Nanobody replacements against a bacterial DUF7718 domain-containing protein

Our target is a bacterial DUF7718 domain-containing protein, with this sequence: MGRRTEYVIMFDDGVRKRHSHQTEKGCVQYFVVQLEVKVEDVWKVVIRYDCAHGFAHIDTYDLRGNQRKTELDLTFESALSYADWDLNENWEKYTQKFLRGEKL

Our starting nanobody, numbered sequentially along the chain, is: EVQLLESGGGEVQPGGSLRLSCAASGFTFGSYPMSWYRQAPGKQREWVSHIFPNGSINYAESVKGRFTISRDNAKNTLYLQMSSLRAEDTAVYYCARIEPSGGRLTVVWGQGTLVTVKP

Predicted complex (target, then binder):
Amino acid sequence: MGRRTEYVIMFDDGVRKRHSHQTEKGCVQYFVVQLEVKVEDVWKVVIRYDCAHGFAHIDTYDLRGNQRKTELDLTFESALSYADWDLNENWEKYTQKFLRGEKL
Amino acid sequence: EVQLLESGGGEVQPGGSLRLSCAASGFTFGSYPMSWYRQAPGKQREWVSHIFPNGSINYAESVKGRFTISRDNAKNTLYLQMSSLRAEDTAVYYCARIEPSGGRLTVVWGQGTLVTVKP
């Protein structure tokens, strides 16, 4: 019934944003927007915005796979838009920190 | 210190118009996404609109076509032009600065300005 949007934006060789969301009657029902970096032929997630568990949140990962989760006090529509903007603006900084083994 | 101060609220008849302002200080205004939220009595705070540094704008479905967000970076001011107001638009309206920071999203809220649309 609703609309699905899915796409990938390549920022650089081995660096990409994956975007997926679904709307119904103009309202966002589901989204995942994430930055991925290829390390030794494996795509690893650096940062992911999503709405799993019924609320918007950010998951961040370091190079060792350690995760940090932050809840967002934002609507799904607001969080989705910020996710796209954040990754479009900051992908290079996030990638550099990740590859150096630093926390975001 | 980051400060956001809303103004322009008041009482208005159904179908009327108001322009809200948010004076910002303590940060580089033009570098941050800015948002309007509102909270009606007894309800959760809800998103109304946001504007990004690159000029992208989004509106909640309930206000599309009636509300216009804008910003004046020279004056460090965010605006919300509201028209065709309805009773359900009655709420305290909040200006918000949203700062993404590598796995955290920090929101700074203003104090709010009350808009009352008479029944």

Every structure here is predicted, and every verdict on binding is computed from those structures rather than measured.

We begin with F52Y in the binder's CDR2, where phenylalanine rests against S81, Y82 and W85 on a target helix. The predicted effect on target engagement is a reduction relative to the starting design, which remains our reference. The mutant cannot be placed on the target reliably, so we have no new contacts to read. Tyrosine adds only a hydroxyl, which perhaps finds neither room nor a hydrogen-bond partner.

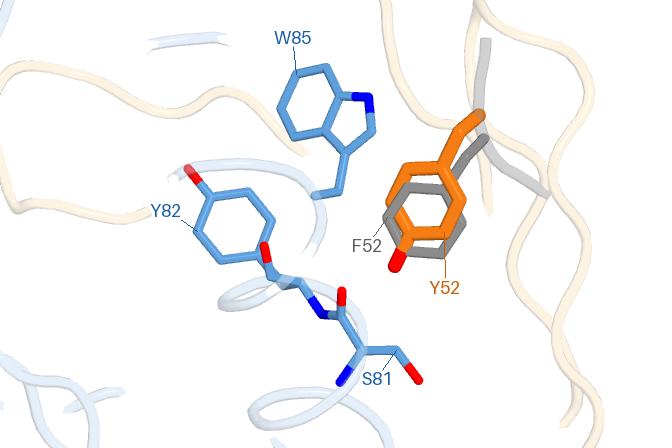
Binder replacement F52Y, with the old side chain in gray, the new one in orange, and target residues S81, Y82 and W85 in blue. Only one of the repeated predictions is pictured each time, with dashes for its possible hydrogen bonds; a bond that most other predictions lack is treated as absent in the text.

F52L exchanges that same ring, which touches the target's S81, Y82 and W85, for a smaller, branched side chain. With F52L, the predictions say, the nanobody may well bind more avidly, and this mutant becomes the reference. Leucine keeps S81 and Y82 but leaves W85, which the binder's N54 now meets. Nearby, binder W47 trades target E77 for L74, and binder N58 packs against target S78. Binder S35 and Y37 lose their hydrogen bonds to the target, so improved packing plausibly outweighs that cost.

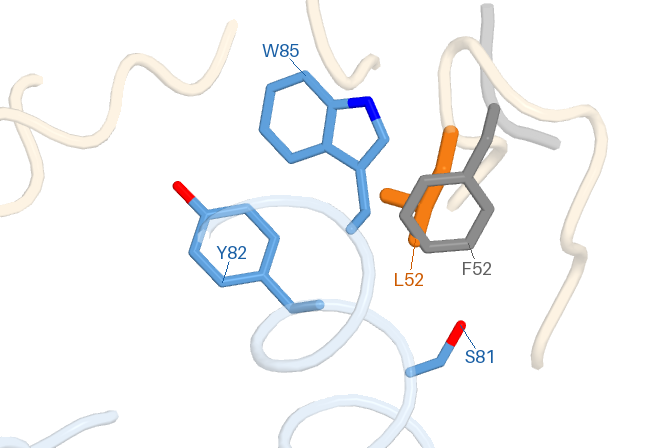
Binder replacement F52L beside target residues S81, Y82 and W85.

Next door, P53Y replaces a binder proline that lies against the target's W85. So here's the deal with this mutant: it is predicted to bind far worse than the reference. No trustworthy arrangement of the complex emerges. Proline restricts the backbone and sits well on aromatic rings, so we may be losing both the shape of CDR2 and a snug contact.

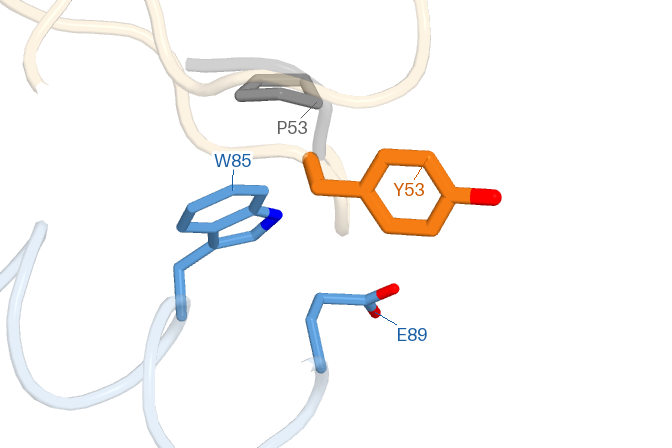
Binder replacement P53Y with target residues W85 and E89.

Over in CDR3, P100R changes a binder proline that nestles against the target's Y82, W85 and D86. Predicted affinity following P100R turns out much lower. Yet arginine reaches target I47, I58, Y94 and L104, forms a salt bridge with D86 and hydrogen-bonds to Y94. Even a close approach between like charges, binder R104 and target R68, disappears. These contacts don't explain the loss; perhaps proline's rigidity and close fit matter more.

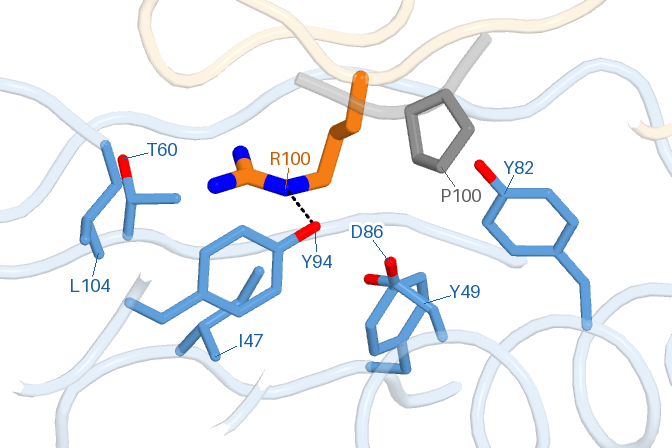
Binder replacement P100R among target residues including I47, Y82, D86, Y94 and L104.

Back in CDR2, L52M replaces the binder leucine that touches the target's S81 and Y82. Its modelled effect on engagement is a large drop from the reference. Methionine keeps both contacts and adds target W85, while the binder's N54 loses its hold on that ring. A longer, more flexible chain may disturb the packing that leucine allows.

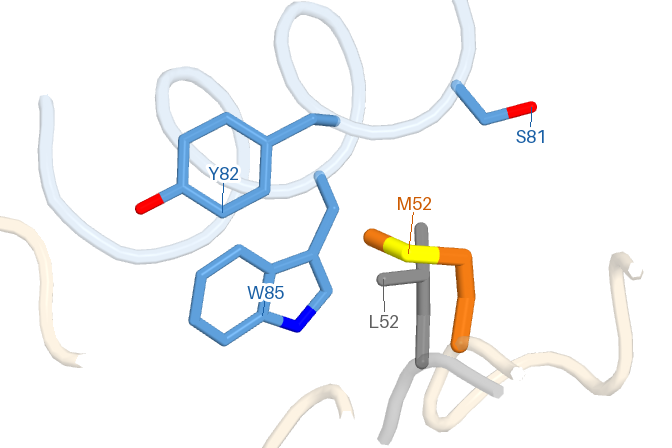
Binder replacement L52M facing target residues S81, Y82 and W85.

L52V instead shortens the leucine that sits against target S81 and Y82. With valine, the binder is expected to hold the target less avidly, so leucine stays. Valine only grazes target S81 and W85, although binder H50 gains a hydrogen bond to target S78. It is probably too short to fill the space, which suggests that this position is particular about shape as well as hydrophobicity.

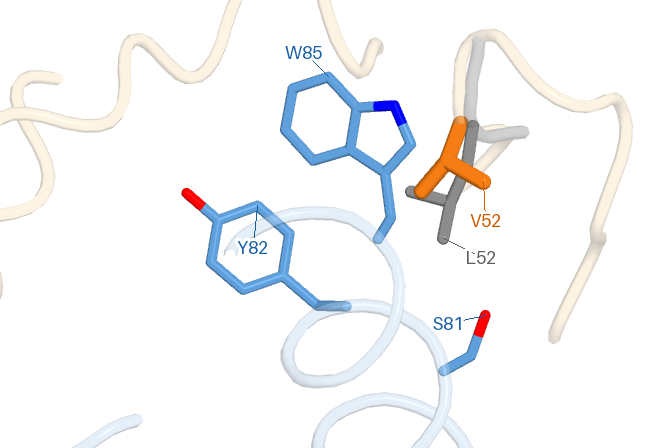
Binder replacement L52V with target residues S81, Y82 and W85.

Now take I98E in the binder's CDR3, where isoleucine leans on the target's Y82. Here the deal is that the mutant binds worse than the reference in the prediction. Glutamate makes only glancing contact with Y82. The likely cost is that we give up nonpolar packing and put a charge, which prefers water, beside an aromatic ring.

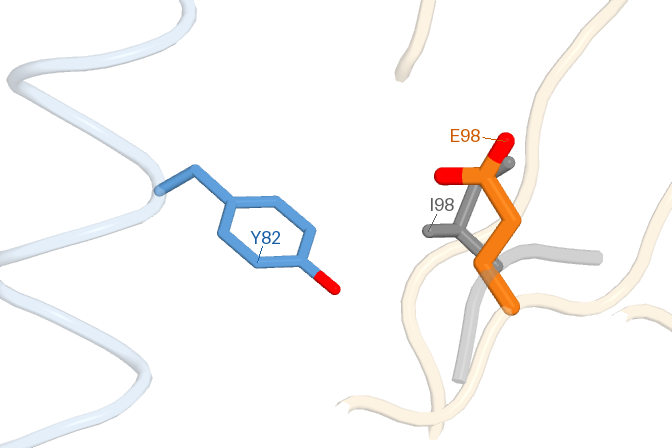
Binder replacement I98E next to target residue Y82.

P53I puts a branched hydrocarbon in place of the binder proline resting on target W85. Computed affinity following this replacement turns out far lower. As with tyrosine, the binder has no dependable placement. Since neither an aromatic nor an aliphatic side chain stands in for proline, its constraint on the backbone may be what counts.

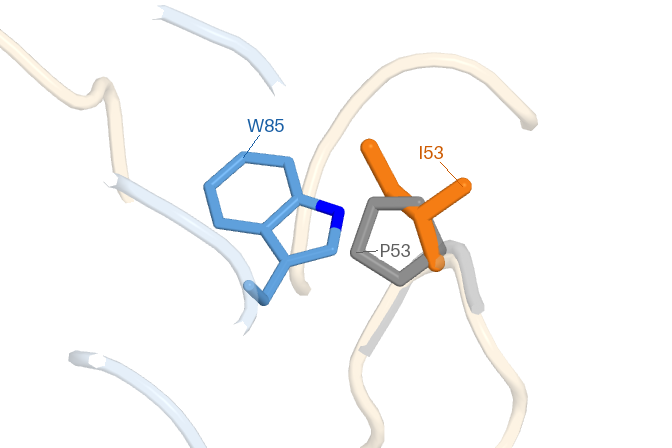
Binder replacement P53I next to target residue W85.

One step along, N54M replaces the binder asparagine that also lies against the target's W85. The predicted effect on target engagement is a steep reduction. Methionine scarcely brushes W85, and binder N58 loses its contact with target S78. A short, polar asparagine may suit this bend in CDR2 in a way that a long, greasy chain does not.

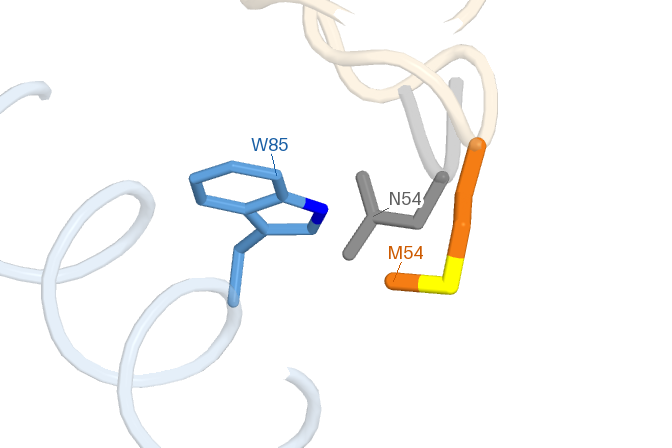
Binder replacement N54M with target residue W85.

At the start of CDR2, H50M changes a binder histidine that, in the reference, touches the target's S78. With H50M, the modelled binder may well grip the target more avidly, and we carry it forward alongside F52L. Methionine settles against target L74 and Y82. A flexible, nonpolar side chain probably matches this hydrophobic patch, where a loop meets the helix, better than polar histidine does.

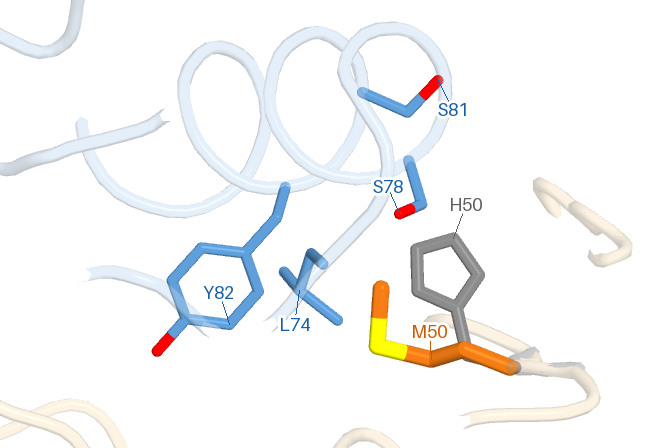
Binder replacement H50M among target residues L74, S78, S81 and Y82.

On this background, P100L replaces the CDR3 proline, which now contacts target W85 and D86. So here's the deal with P100L: we expect it to bind much worse. Leucine meets target Y94 instead, and binder L105 comes away from target Y82. New hydrogen bonds link binder Y37 to the backbone of target D73, and the backbone of binder G102 to target R68 and L104. Apparently they cannot make up for proline's fit against the helix.

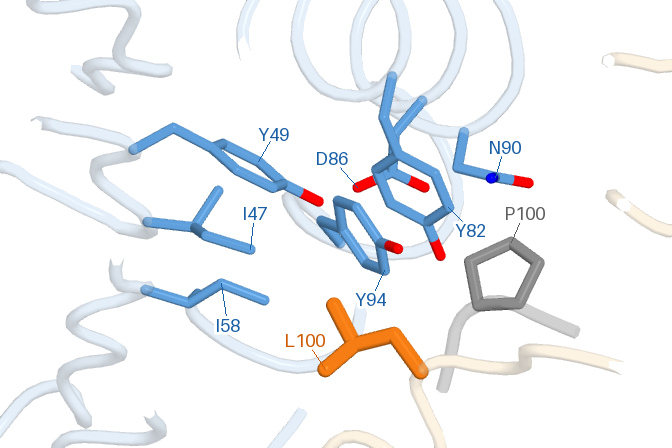
Binder replacement P100L with target residues including Y82, D86, N90 and Y94.

G103F adds a ring to a binder glycine whose backbone hydrogen-bonds to the target's T70. Predicted affinity following G103F turns out much lower than that of the reference. Phenylalanine lies against target K103 and L104, and the T70 bond is gone, as is the close approach of binder R104 to target R68. Glycine may permit a backbone shape that lets CDR3 meet this target strand, and a bulky residue may prevent it.

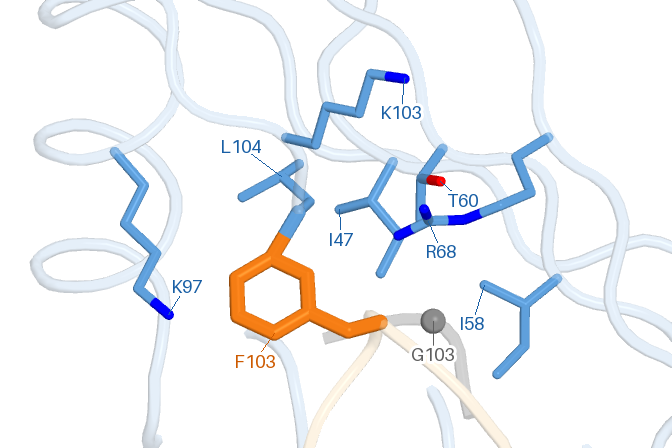
Binder replacement G103F with target residues including R68, K103 and L104.

G102F makes the same change at the neighboring binder glycine, whose backbone hydrogen-bonds to target Y94. The computed effect on engagement is an improvement, so G102F joins F52L+H50M in the reference. The ring packs against the target's V46, T60, Y94 and K97, while the backbone keeps its bond to Y94 and adds one to R68. Binder R104 now rests on target R68, and binder W47 loses target T75. The ring likely fills a largely nonpolar space that glycine leaves empty, without sacrificing the backbone's hold.

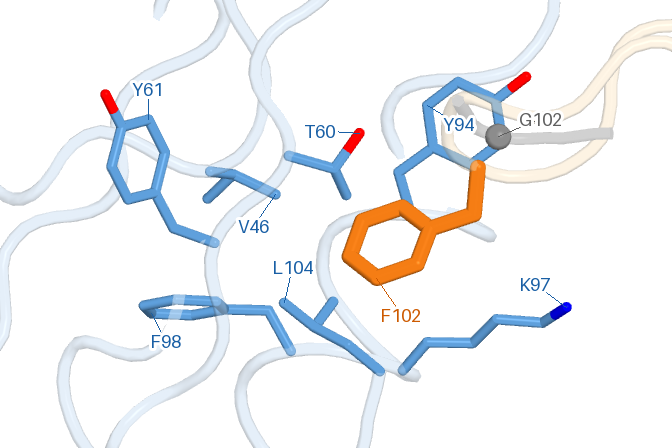
Binder replacement G102F among target residues including V46, T60, Y94 and K97.

With F102 in the binder, P100L comes up again, this time replacing a proline that touches target Y82, W85 and D86. With this replacement, the binder is predicted to bind far less avidly. Leucine contacts target I58 and Y82, and its backbone hydrogen-bonds to Y82 and Y94. Binder P33 gains target Y82 and binder L52 gains target W85, but binder M50 loses target L74. In both backgrounds leucine gives up the target's W85 and D86, supporting the idea that proline seats the loop there.

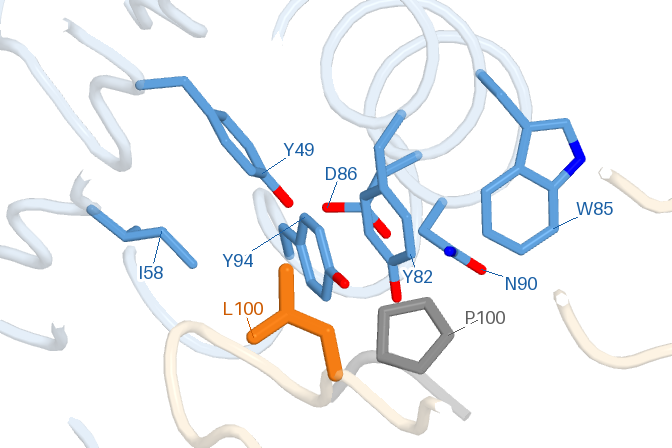
Binder replacement P100L with target residues including I58, Y82, W85, D86 and Y94.

F102R puts arginine in place of the binder ring that lies against target V46, T60, Y94 and K97. The deal with this mutant is much worse predicted binding. Arginine touches target L104 and keeps the backbone bond to R68, but the ring's packing and the bond to Y94 vanish. Binder G103 loses its bond to target T70, and binder M50 and R104 lose contacts while P33 and L105 gain some. A flexible, charged chain seems a poor match for the site, especially near the target's positive R68 and K97.

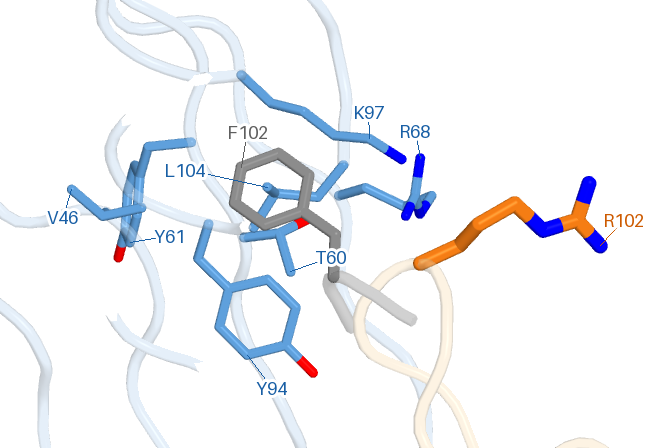
Binder replacement F102R among target residues including V46, R68, Y94, K97 and L104.

I98W enlarges the binder isoleucine that leans on target Y82. Modelled affinity following I98W turns out essentially unchanged, and the reference keeps isoleucine. Tryptophan covers target L74 and Y82, but binder M50 gives up those very residues and moves to target S78. Binder L52 gains target W85, while binder L105 loses target L72. The extra bulk appears to redistribute the packing with no net benefit.

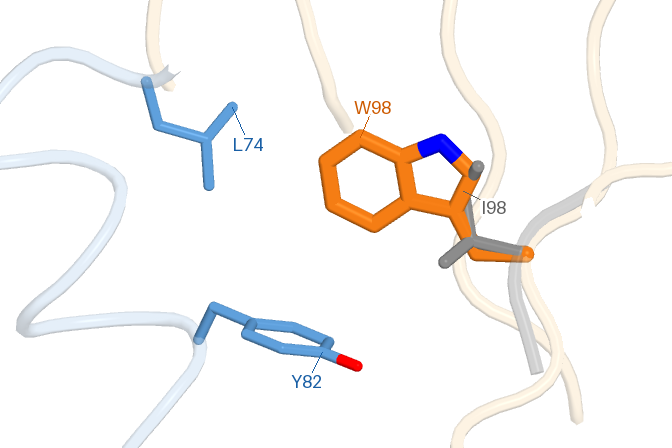
Binder replacement I98W beside target residues L74 and Y82.

I98Q swaps that same isoleucine, still against target Y82, for a neutral, polar residue. Its predicted effect is to reduce engagement relative to the reference. Glutamine only skims target L74 and Y82, even though binder P33 picks up Y82 and binder F102 reaches target I47 and F98. Taken with glutamate and tryptophan, this suggests that the position needs nonpolar surface, and that even an uncharged polar chain falls short.

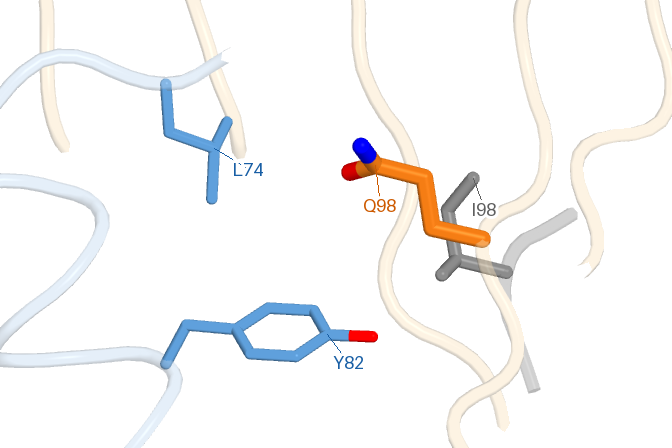
Binder replacement I98Q beside target residues L74 and Y82.

Turning to CDR1, P33Y replaces another binder proline that sits against the target's W85. With P33Y, the predictions suggest, the nanobody may well bind much less avidly. Its position on the target is too uncertain for us to describe contacts. Tyrosine could crowd W85 or alter a loop shape that proline supports.

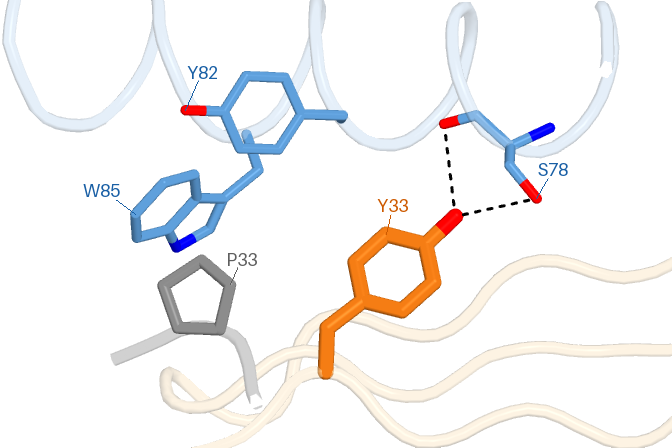
Binder replacement P33Y with target residues S78, Y82 and W85.

P33T gives that proline's place against target W85 to a small, polar residue. So here's the deal with threonine: it is predicted to bind far worse than the reference. It touches target Y82 instead of W85, while binder L52 shifts the opposite way and binder M50 gains target S78. Bulk alone therefore cannot account for both results here, and proline's own shape against W85 probably matters.

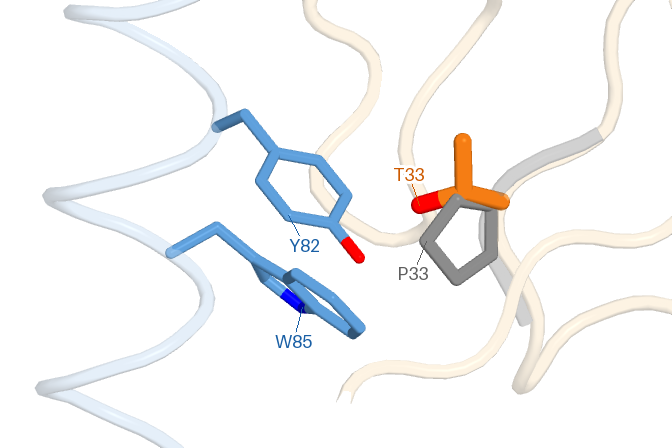
Binder replacement P33T with target residues Y82 and W85.

The best design overall is F52L+H50M+G102F. It has a confidently modelled interface and is predicted to bind far better than the starting nanobody. Its sequence is: EVQLLESGGGEVQPGGSLRLSCAASGFTFGSYPMSWYRQAPGKQREWVSMILPNGSINYAESVKGRFTISRDNAKNTLYLQMSSLRAEDTAVYYCARIEPSFGRLTVVWGQGTLVTVKP

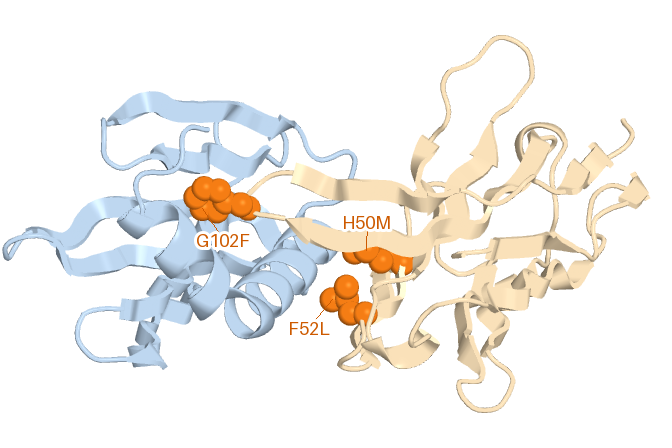
The whole final complex, with the target in pale blue, the binder in pale orange, and the side chains of F52L+H50M+G102F as orange spheres.

So what does this target want from a binder? Along its helix bearing S78, S81, Y82 and W85, and at the adjoining L74, the predictions favor closely fitted, mostly nonpolar packing. On the binder, that means methionine at 50, leucine at 52, and a hydrophobic residue at 98, where isoleucine and tryptophan do about equally well. Around the target's W85, they favor keeping binder P33, P53, N54 and P100. At the patch formed by target V46, T60, Y94 and K97, they favor phenylalanine at binder position 102, followed by glycine at 103, with the CDR3 backbone hydrogen-bonding to target R68, T70 and Y94.

The predictions argue against replacing those three binder prolines, and against methionine at 54, a longer, shorter or aromatic side chain at 52, polar residues at 98, arginine at 102 and a bulky ring at 103. Above all, they favor filling space beside the existing contacts while leaving the binder's loops seated on the target.